Mutating a nanobody against a tetratricopeptide repeat protein

The starting design is a 120-residue nanobody with no reliably predicted way of sitting on its target, a tetratricopeptide repeat protein from Candidatus Microthrix sp. (possibly just one domain of it). All structures and effects on binding here are judged by computation, not measured.

Target: TPDAVRAHSVSLNKIGDVYRAQGDWTQAEAAYQSSLNIRERLAEQLGTPEALRDHSISLNKLSELQDLVEPGS

Starting nanobody: QVQLVETGGGLVQAGGSLRLSCAASGNISDDYAMGWFRQAPGKQRELVAAILVGDYTKYADSVKGRFTISRDNTKGSVYLQMNSLKPEDTAVYYCAAVSSDEDADPQYYWGRGTQVTVSS

Structure prediction before any mutation:
């Protein structure tokens, strides 16, 4: 169901947060990307403000992580 | 307190164009997702277009190629350019903003709506 699929994406973001706190950027990125993929599909399917917010949060998580990995040239 | 105000609605003939504008009366940071929803009489409100963090855009299938969403980050304004309008686009169009800060309670803002009527 959409609620179960959403709950999975929340768990993936939390897993990403744990890896980020441990400095494991590779595993953090993989978890956040998996969550983003789910949320992108949910936003397309549901078109609700909640789904759009979730999608934006996942985009922001990846962007913030990429800044940590490559903070300059 | 944030208020969203839509402008640019009206009556237009099929094939015509309209540009909707949405202005915030308070401070809305650029980490808000903003978008346009519409509701025709007797139908459920549906997403038309959204612009997310990092200027990522989404469109309903029914408007792809005809509508373009954009945002002026310096003004906190969002726009919807509607081209090749059809009678089935007739609806009240609502601007919406939703906070994307995971650490805070979600904040949802809606405008009062602007009527778009497309005559055949």
């Amino acid at each position: 169901t959409p609620d179960a699929v959403r709950a999975h994406s929340v768990s993936l973001n939390k897993i990403g947060d744990v890896y980020r706190a441990q400095g494991d950027w590779t595993q953090a990125e993989a978890a956040y990307q998996s969550s983003l993929n789910i949320r992108e599909r949910l936003a397309e399917q549901l078109g609700t403000p909640e789904a759009l917010r979730d999608h934006s949060i996942s985009l922001n998580k990846l962007s913030e992580l990429q800044d940590l990995v490559e903070p300059g040239s | 307190q944030v208020q969203l105000v839509e402008t640019g609605g009206g009556l237009v003939q099929a094939g015509g164009s309209l540009r909707l504008s949405c202005a915030a009366s308070g401070n809305i940071s650029d980490d808000y997702a903003m978008g346009w929803f519409r509701q025709a009489p007797g139908k459920q409100r549906e997403l038309v277009a959204a612009i997310l963090v990092g200027d990522y855009t989404k469109y309903a299938d029914s408007v792809k190629g005809r509508f373009t969403i954009s945002r002026d980050n310096t003004k906190g304004s969002v726009y919807l350019q509607m081209n090749s309008l059809k009678p089935e686009d007739t609806a009240v169009y609502y601007c919406a903003a939703v906070s994307s800060d995971e650490d805070a309670d979600p904040q949802y803002y809606w405008g009062r709506g602007t009527q778009v009527t497309v005559s055949s």

Residues are numbered sequentially along each chain, not by an antibody scheme. Every mutation is in the nanobody, whose binding loops are CDR1, CDR2 and CDR3. Each design is built on and compared with the template, the best design so far.

1. Problem: What happens when Gly54, in CDR2, changes to Leu? Solution: Predicted binding is much stronger, and this becomes the template. A defined pose appears, with Leu54 against the target's Leu59. The added hydrophobic surface may help, as may replacing a flexible glycine.

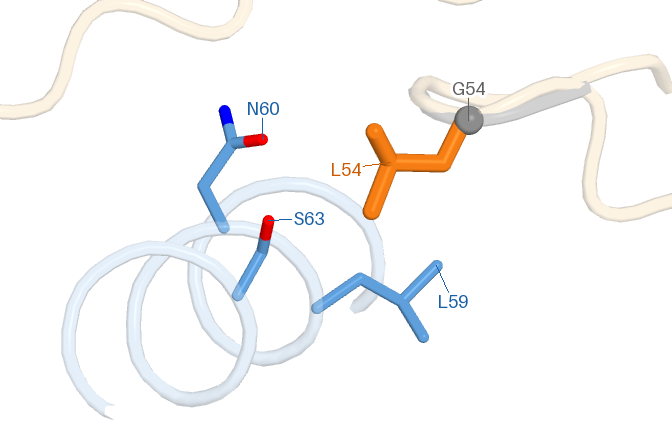
Gly54 to Leu near target Leu59, Asn60 and Ser63, with the old side chain gray, the new one orange and target residues blue. These views use one predicted model apiece and draw its polar contacts as dashes; only those that persist from model to model count as bonds in the text.

2. Problem: How does Tyr56 to Ser, also in CDR2, affect the interface? Solution: It is expected to hurt, so Tyr56 stays. The tyrosine hydrogen-bonds to the target's Glu40 and lies against its His55 and Leu59. Serine only grazes Leu59, and seems too short to do either job despite keeping a hydroxyl.

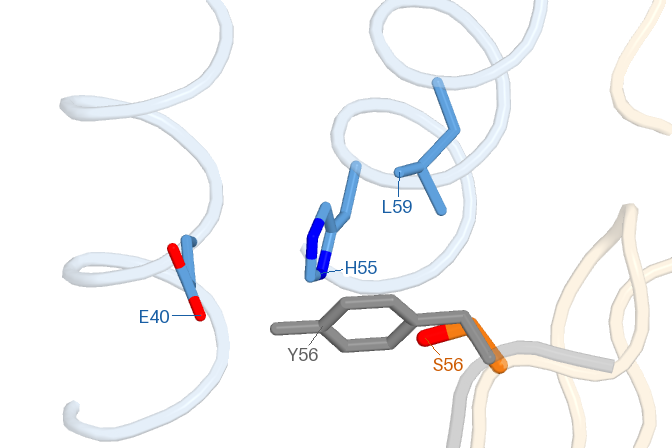
Tyr56 to Ser, with target Glu40, His55 and Leu59.

3. Problem: What does Val98 to Tyr do in CDR3? Solution: Predicted binding is weaker, and the mutation is dropped. Valine touches the target's Arg53, and tyrosine reaches its Leu52 as well. Although other contacts also form, CDR2 loses packing on target Leu52, Leu59 and Asn60, suggesting that the bulky ring disturbs the neighboring loop's fit.

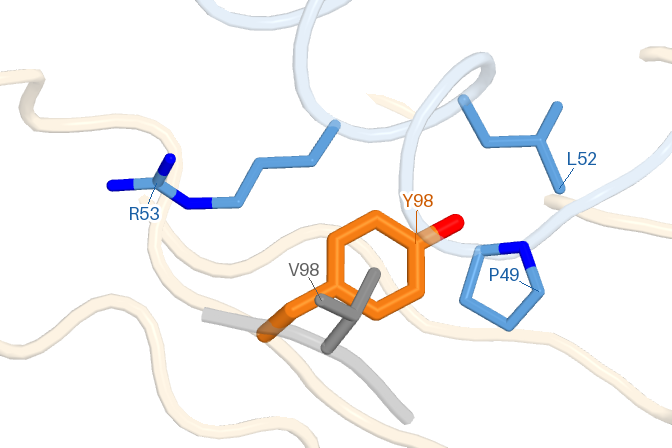
Val98 to Tyr, with target Pro49, Leu52 and Arg53.

4. Problem: How does Tyr108 to Ile, later in CDR3, fare? Solution: It is expected to help and joins the template. Tyrosine rests on the target's Pro49, while isoleucine covers Glu50 too. The binder's Val53 backbone and Ser100 gain hydrogen bonds to target Ser56, though Leu54 leaves target Leu59. The smaller side chain may let the loops settle better.

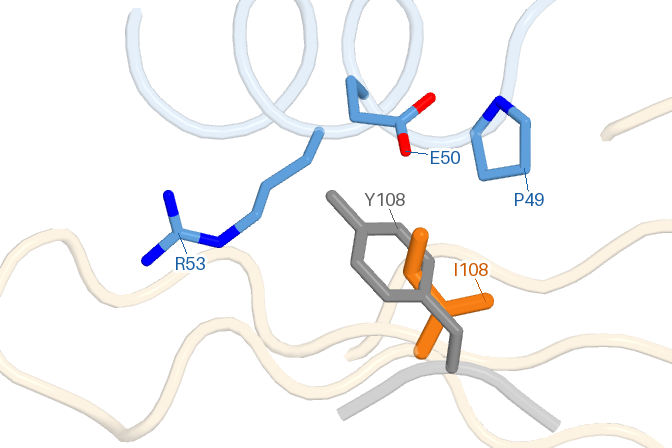
Tyr108 to Ile, with target Pro49, Glu50 and Arg53.

5. Problem: What follows from Val53 to Ser and Lys58 to Met in CDR2, with Asp101 to His in CDR3? Solution: Predicted binding is stronger, and all three are kept. Ser53 retains valine's backbone bond to target Ser56 and adds hydrogen bonds to Ser56 and Asn60. Met58 covers target Ala43, Glu44 and Leu52 as lysine did. His101 keeps the backbone bond to target Arg53, which the binder's Glu102 now also bonds. Serine's polar fit is a plausible explanation, but no mutation is tested alone.

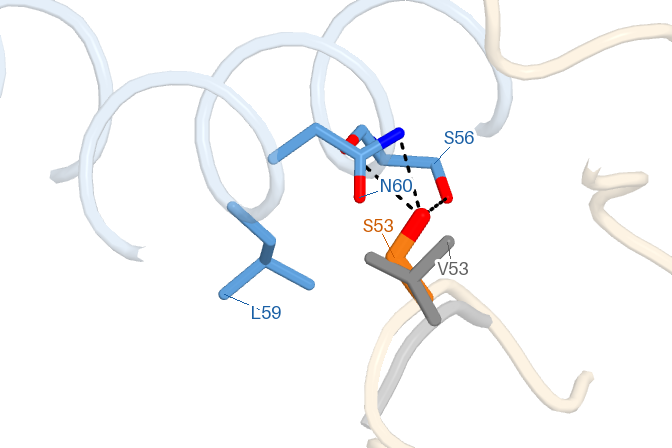
Val53 to Ser, with target Ser56, Leu59 and Asn60.

6. Problem: What if Leu54 changes to Asn, Met58 to Leu and His101 to Gln? Solution: The set is expected to hurt badly and is discarded. Leu54 now rests on the target's Ser63, which asparagine only brushes. Branched Leu58 loses methionine's packing on target Ala43, Glu44 and Leu52, merely skimming Leu52 and His55. Gln101 keeps its backbone bond, so the looser CDR2 is the likelier cause.

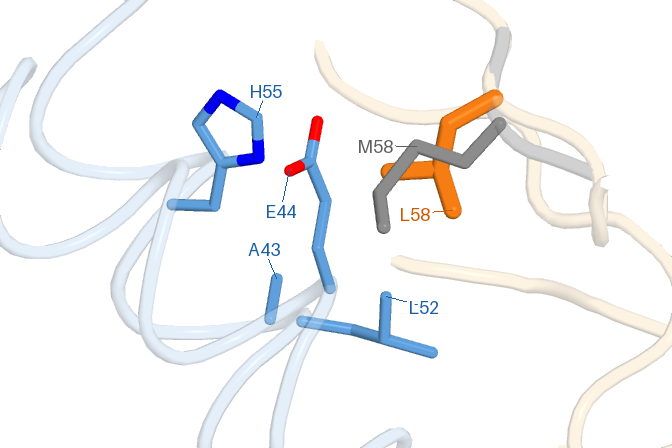
Met58 to Leu, with target Ala43, Glu44, Leu52 and His55.

7. Problem: What is the effect of Leu52 to Phe and Tyr56 to Gly in CDR2, plus Glu102 to Thr in CDR3? Solution: Predicted binding is far weaker, with no dependable pose, and the template stands. In the template, the binder's Leu52 nestles against target Leu52, His55, Ser56 and Leu59, and Glu102 forms a salt bridge with target Lys61. Possible crowding, the missing Tyr56 ring and the lost charge could each contribute.

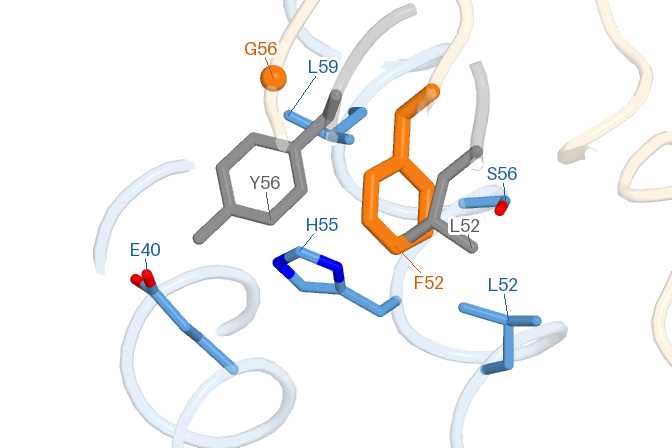
Leu52 to Phe and Tyr56 to Gly, with target Glu40, Leu52, His55, Ser56 and Leu59.

8. Problem: What does Ser100 to Asn change in CDR3? Solution: Predicted binding is about level, so Ser100 remains. Asparagine keeps the backbone bond to target Asn60 but gives up serine's hydrogen bond and packing with target Ser56. The binder's Ser53 also loses bonds to Ser56. These particular contacts appear dispensable.

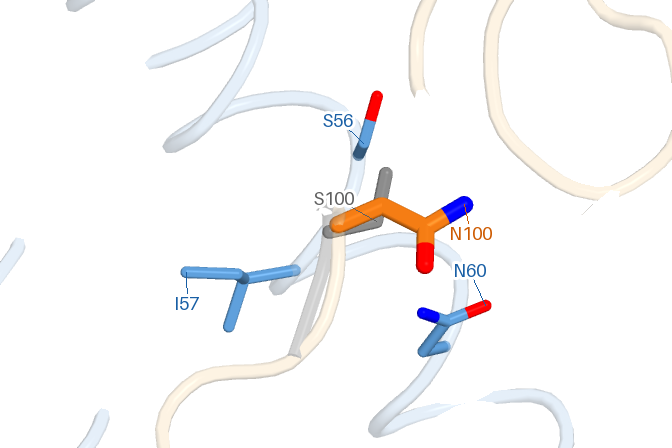
Ser100 to Asn, with target Ser56, Ile57 and Asn60.

9. Problem: And Ser100 to Thr? Solution: This is expected to make little difference, and the template is unchanged. Threonine preserves the packing on target Ser56 and the backbone bond to Asn60, while the binder's positions 53 and 100 each lose a hydrogen bond to Ser56. The backbone bond, common to Ser, Asn and Thr, may matter more.

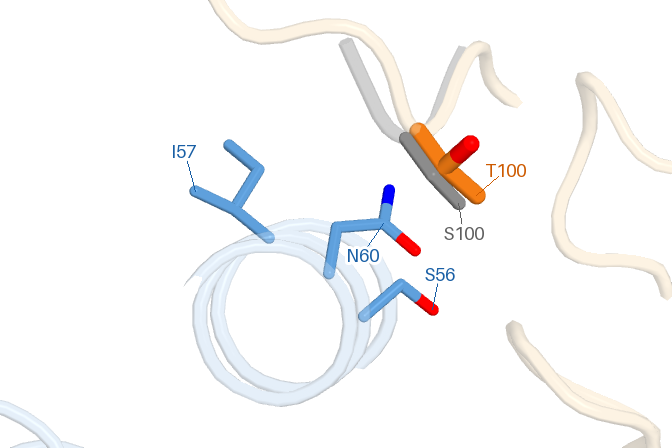
Ser100 to Thr, with target Ser56, Ile57 and Asn60.

10. Problem: How do Ala33 to Gly in CDR1, Met58 to Ala and Ser100 to Asp work together? Solution: They are expected to hurt greatly and are not kept. The pose becomes uncertain. Ala33 only skims target Leu52 and Ser56, so stripping away methionine's packing or placing a charge against the target's helix seems more consequential, though the effects cannot be separated.

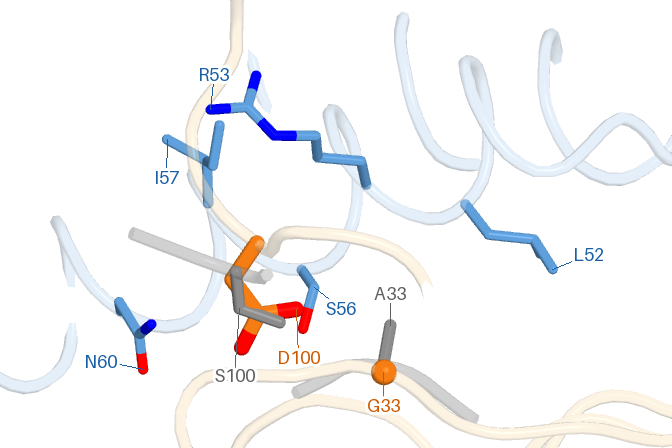
Ser100 to Asp and Ala33 to Gly, laid onto the template's pose, with target Leu52, Arg53, Ser56, Ile57 and Asn60.

11. Problem: What comes of Ser53 to Trp, Tyr56 to Phe and Ser100 to Gly? Solution: Predicted binding is much weaker, and the set is dropped. Trp53 packs against target Ser56, Leu59 and Asn60 but keeps only the backbone bond to Ser56. Phe56 lacks the hydroxyl that bonds target Glu40, and Gly100 bonds target Arg53 instead of Asn60. The pose shifts, perhaps to accommodate tryptophan, and the binder's Leu52 and Met58 slip off target Leu52.

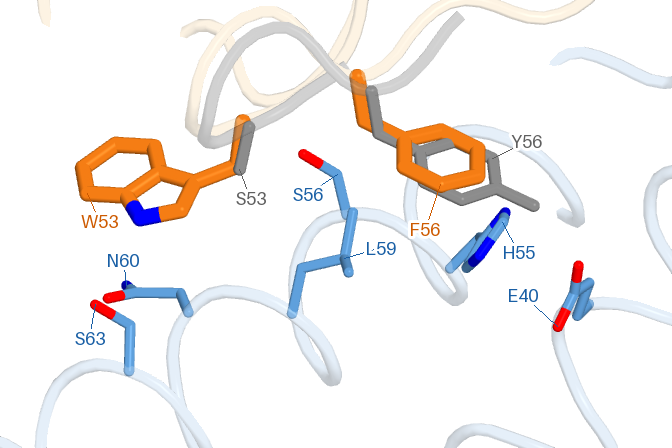
Ser53 to Trp and Tyr56 to Phe, with target Glu40, His55, Ser56, Leu59, Asn60 and Ser63.

12. Problem: What about Met34 to Val in CDR1, with Ser100 to Thr and Gln107 to Tyr in CDR3? Solution: The combination is expected to help and becomes the template. The contacts do not explain why. Positions 34 and 107 make no lasting target contact before or after, Thr100 behaves as in design 9, and Leu54 leaves target Ser63. Since threonine alone is neutral, the other mutations may act indirectly on loop shape.

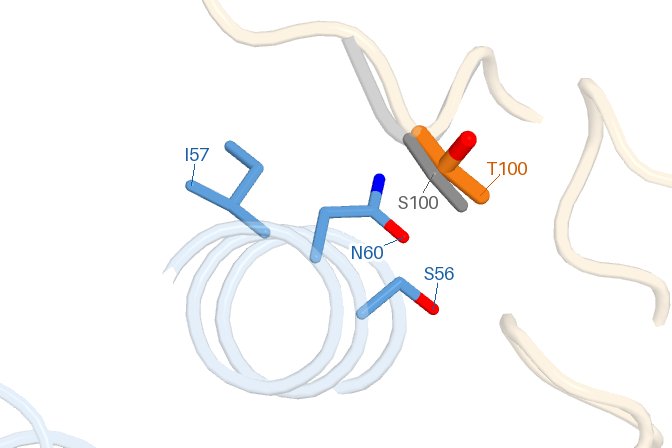
Ser100 to Thr, with target Ser56, Ile57 and Asn60.

13. Problem: How does the template respond to Tyr56 to His, with Ser99 to Val and Thr100 to Gly in CDR3? Solution: Predicted binding is far weaker, so none is kept. His56 touches target Leu59 but loses Glu40 and His55. The backbone bonds from binder positions 99 and 102 to target Arg53 disappear, and Gly100 again trades Asn60 for Arg53. Gains elsewhere apparently cannot offset the disruption of both loops.

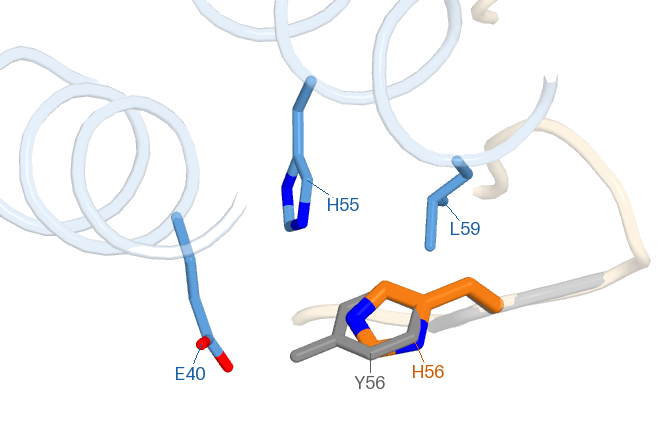
Tyr56 to His, with target Glu40, His55 and Leu59.

14. Problem: What results from Leu52 to Phe, Thr100 to Val and Tyr107 to Phe? Solution: They are expected to hurt severely, and the template holds. No trustworthy pose remains. Phe52 also appears in design 7, hinting that a ring fits poorly against target Leu52 and His55, but the hydroxyls lost at binder positions 100 and 107 could matter too.

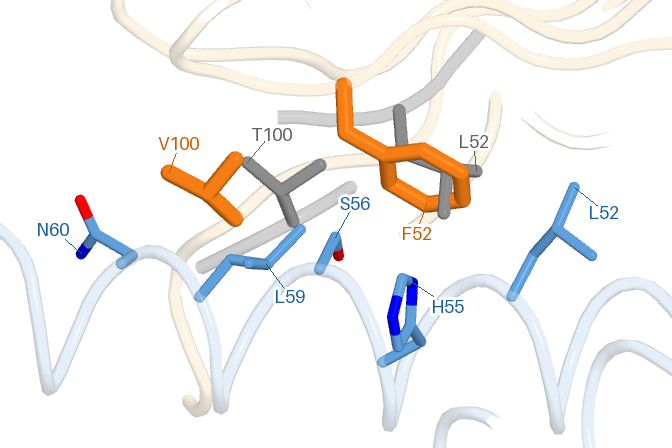
Leu52 to Phe and Thr100 to Val, with target Leu52, His55, Ser56, Leu59 and Asn60.

15. Problem: Where do Leu52 to Ile, Ser53 to Gln and Tyr56 to Phe lead? Solution: Predicted binding is much weaker, and they are discarded. Ile52 keeps leucine's contacts and adds target Leu59. Gln53 still packs, but loses serine's hydrogen bonds to target Ser56 and Asn60, while Phe56 loses target Glu40 and Leu59. Packing seems a poor substitute for these polar links.

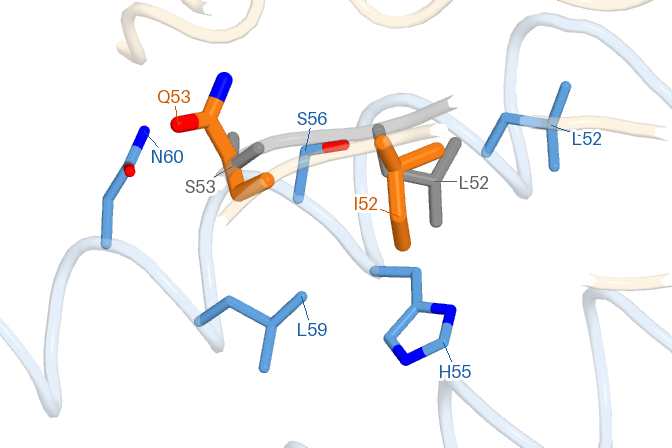
Ser53 to Gln and Leu52 to Ile, with target Leu52, His55, Ser56, Leu59 and Asn60.

16. Problem: What do Met58 to Arg, Tyr107 to Glu and Ile108 to Asp do? Solution: Predicted binding is roughly unchanged, and the template stays. Arg58 packs on target Ala43 and Glu44 and forms a salt bridge with Glu44, but leaves Leu52. Asp108 keeps target Pro49 and loses Glu50, while position 107 still has no stable contact. The new charge pair may balance the lost packing.

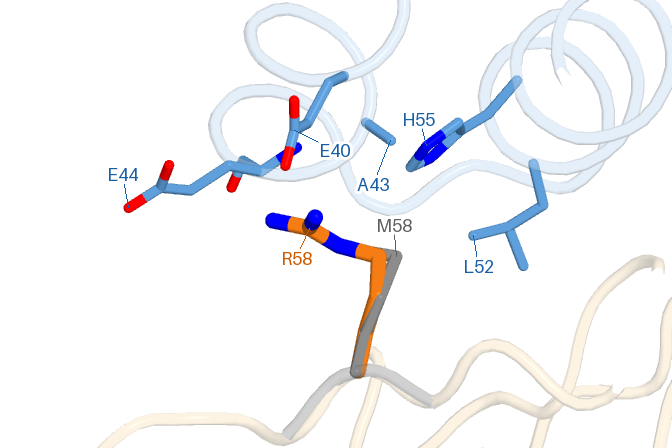
Met58 to Arg, with target Glu40, Ala43, Glu44, Leu52 and His55.

The best overall is design 12, with a confidently modelled interface and far stronger predicted binding than the start. It carries Met34 to Val, Val53 to Ser, Gly54 to Leu, Lys58 to Met, Ser100 to Thr, Asp101 to His, Gln107 to Tyr and Tyr108 to Ile.

Final nanobody: QVQLVETGGGLVQAGGSLRLSCAASGNISDDYAVGWFRQAPGKQRELVAAILSLDYTMYADSVKGRFTISRDNTKGSVYLQMNSLKPEDTAVYYCAAVSTHEDADPYIYWGRGTQVTVSS

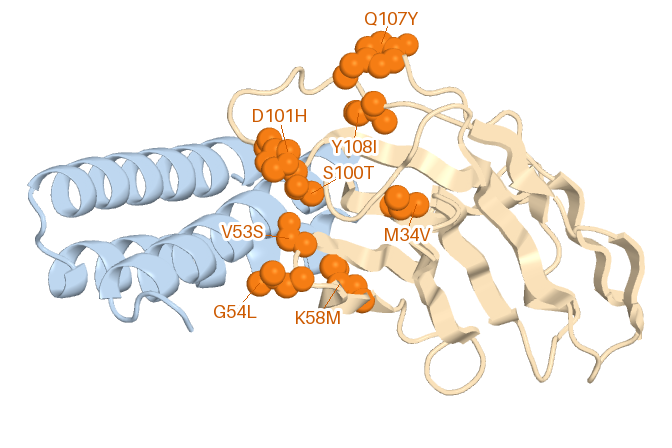
The final complex, with the target pale blue, the binder pale orange and side chains that differ from the start as orange spheres.

On this largely helical surface, the predictions favor a CDR2 that combines packing with well-placed hydroxyls. That means Leu52 against target Leu52 and His55, a small Ser53 bonding target Ser56 and Asn60, and Tyr56 reaching target Glu40. Position 58 suits a long, flexible side chain, such as Met or Arg, over target Ala43 and Glu44. Leucine is favored over glycine at 54, although it ends with no steady contact.

In CDR3, the predictions favor a compact Val98 on target Arg53, which the backbone of binder residues 99, 101, 102 and 104 also bonds. Position 100 accepts Ser, Thr or Asn, each with a backbone bond to target Asn60. Glu102 pairs with target Lys61, despite lying near the like-charged Asp17. Ile108 covers target Pro49 alongside the framework's Phe37 and Trp110.

The clearest things to avoid are shrinking Tyr56 and putting a bulky ring at 98. Phe at 52, large residues at 53, shorter ones at 58 and Gly at 100 also look unfavorable, though that evidence comes only from combined mutations.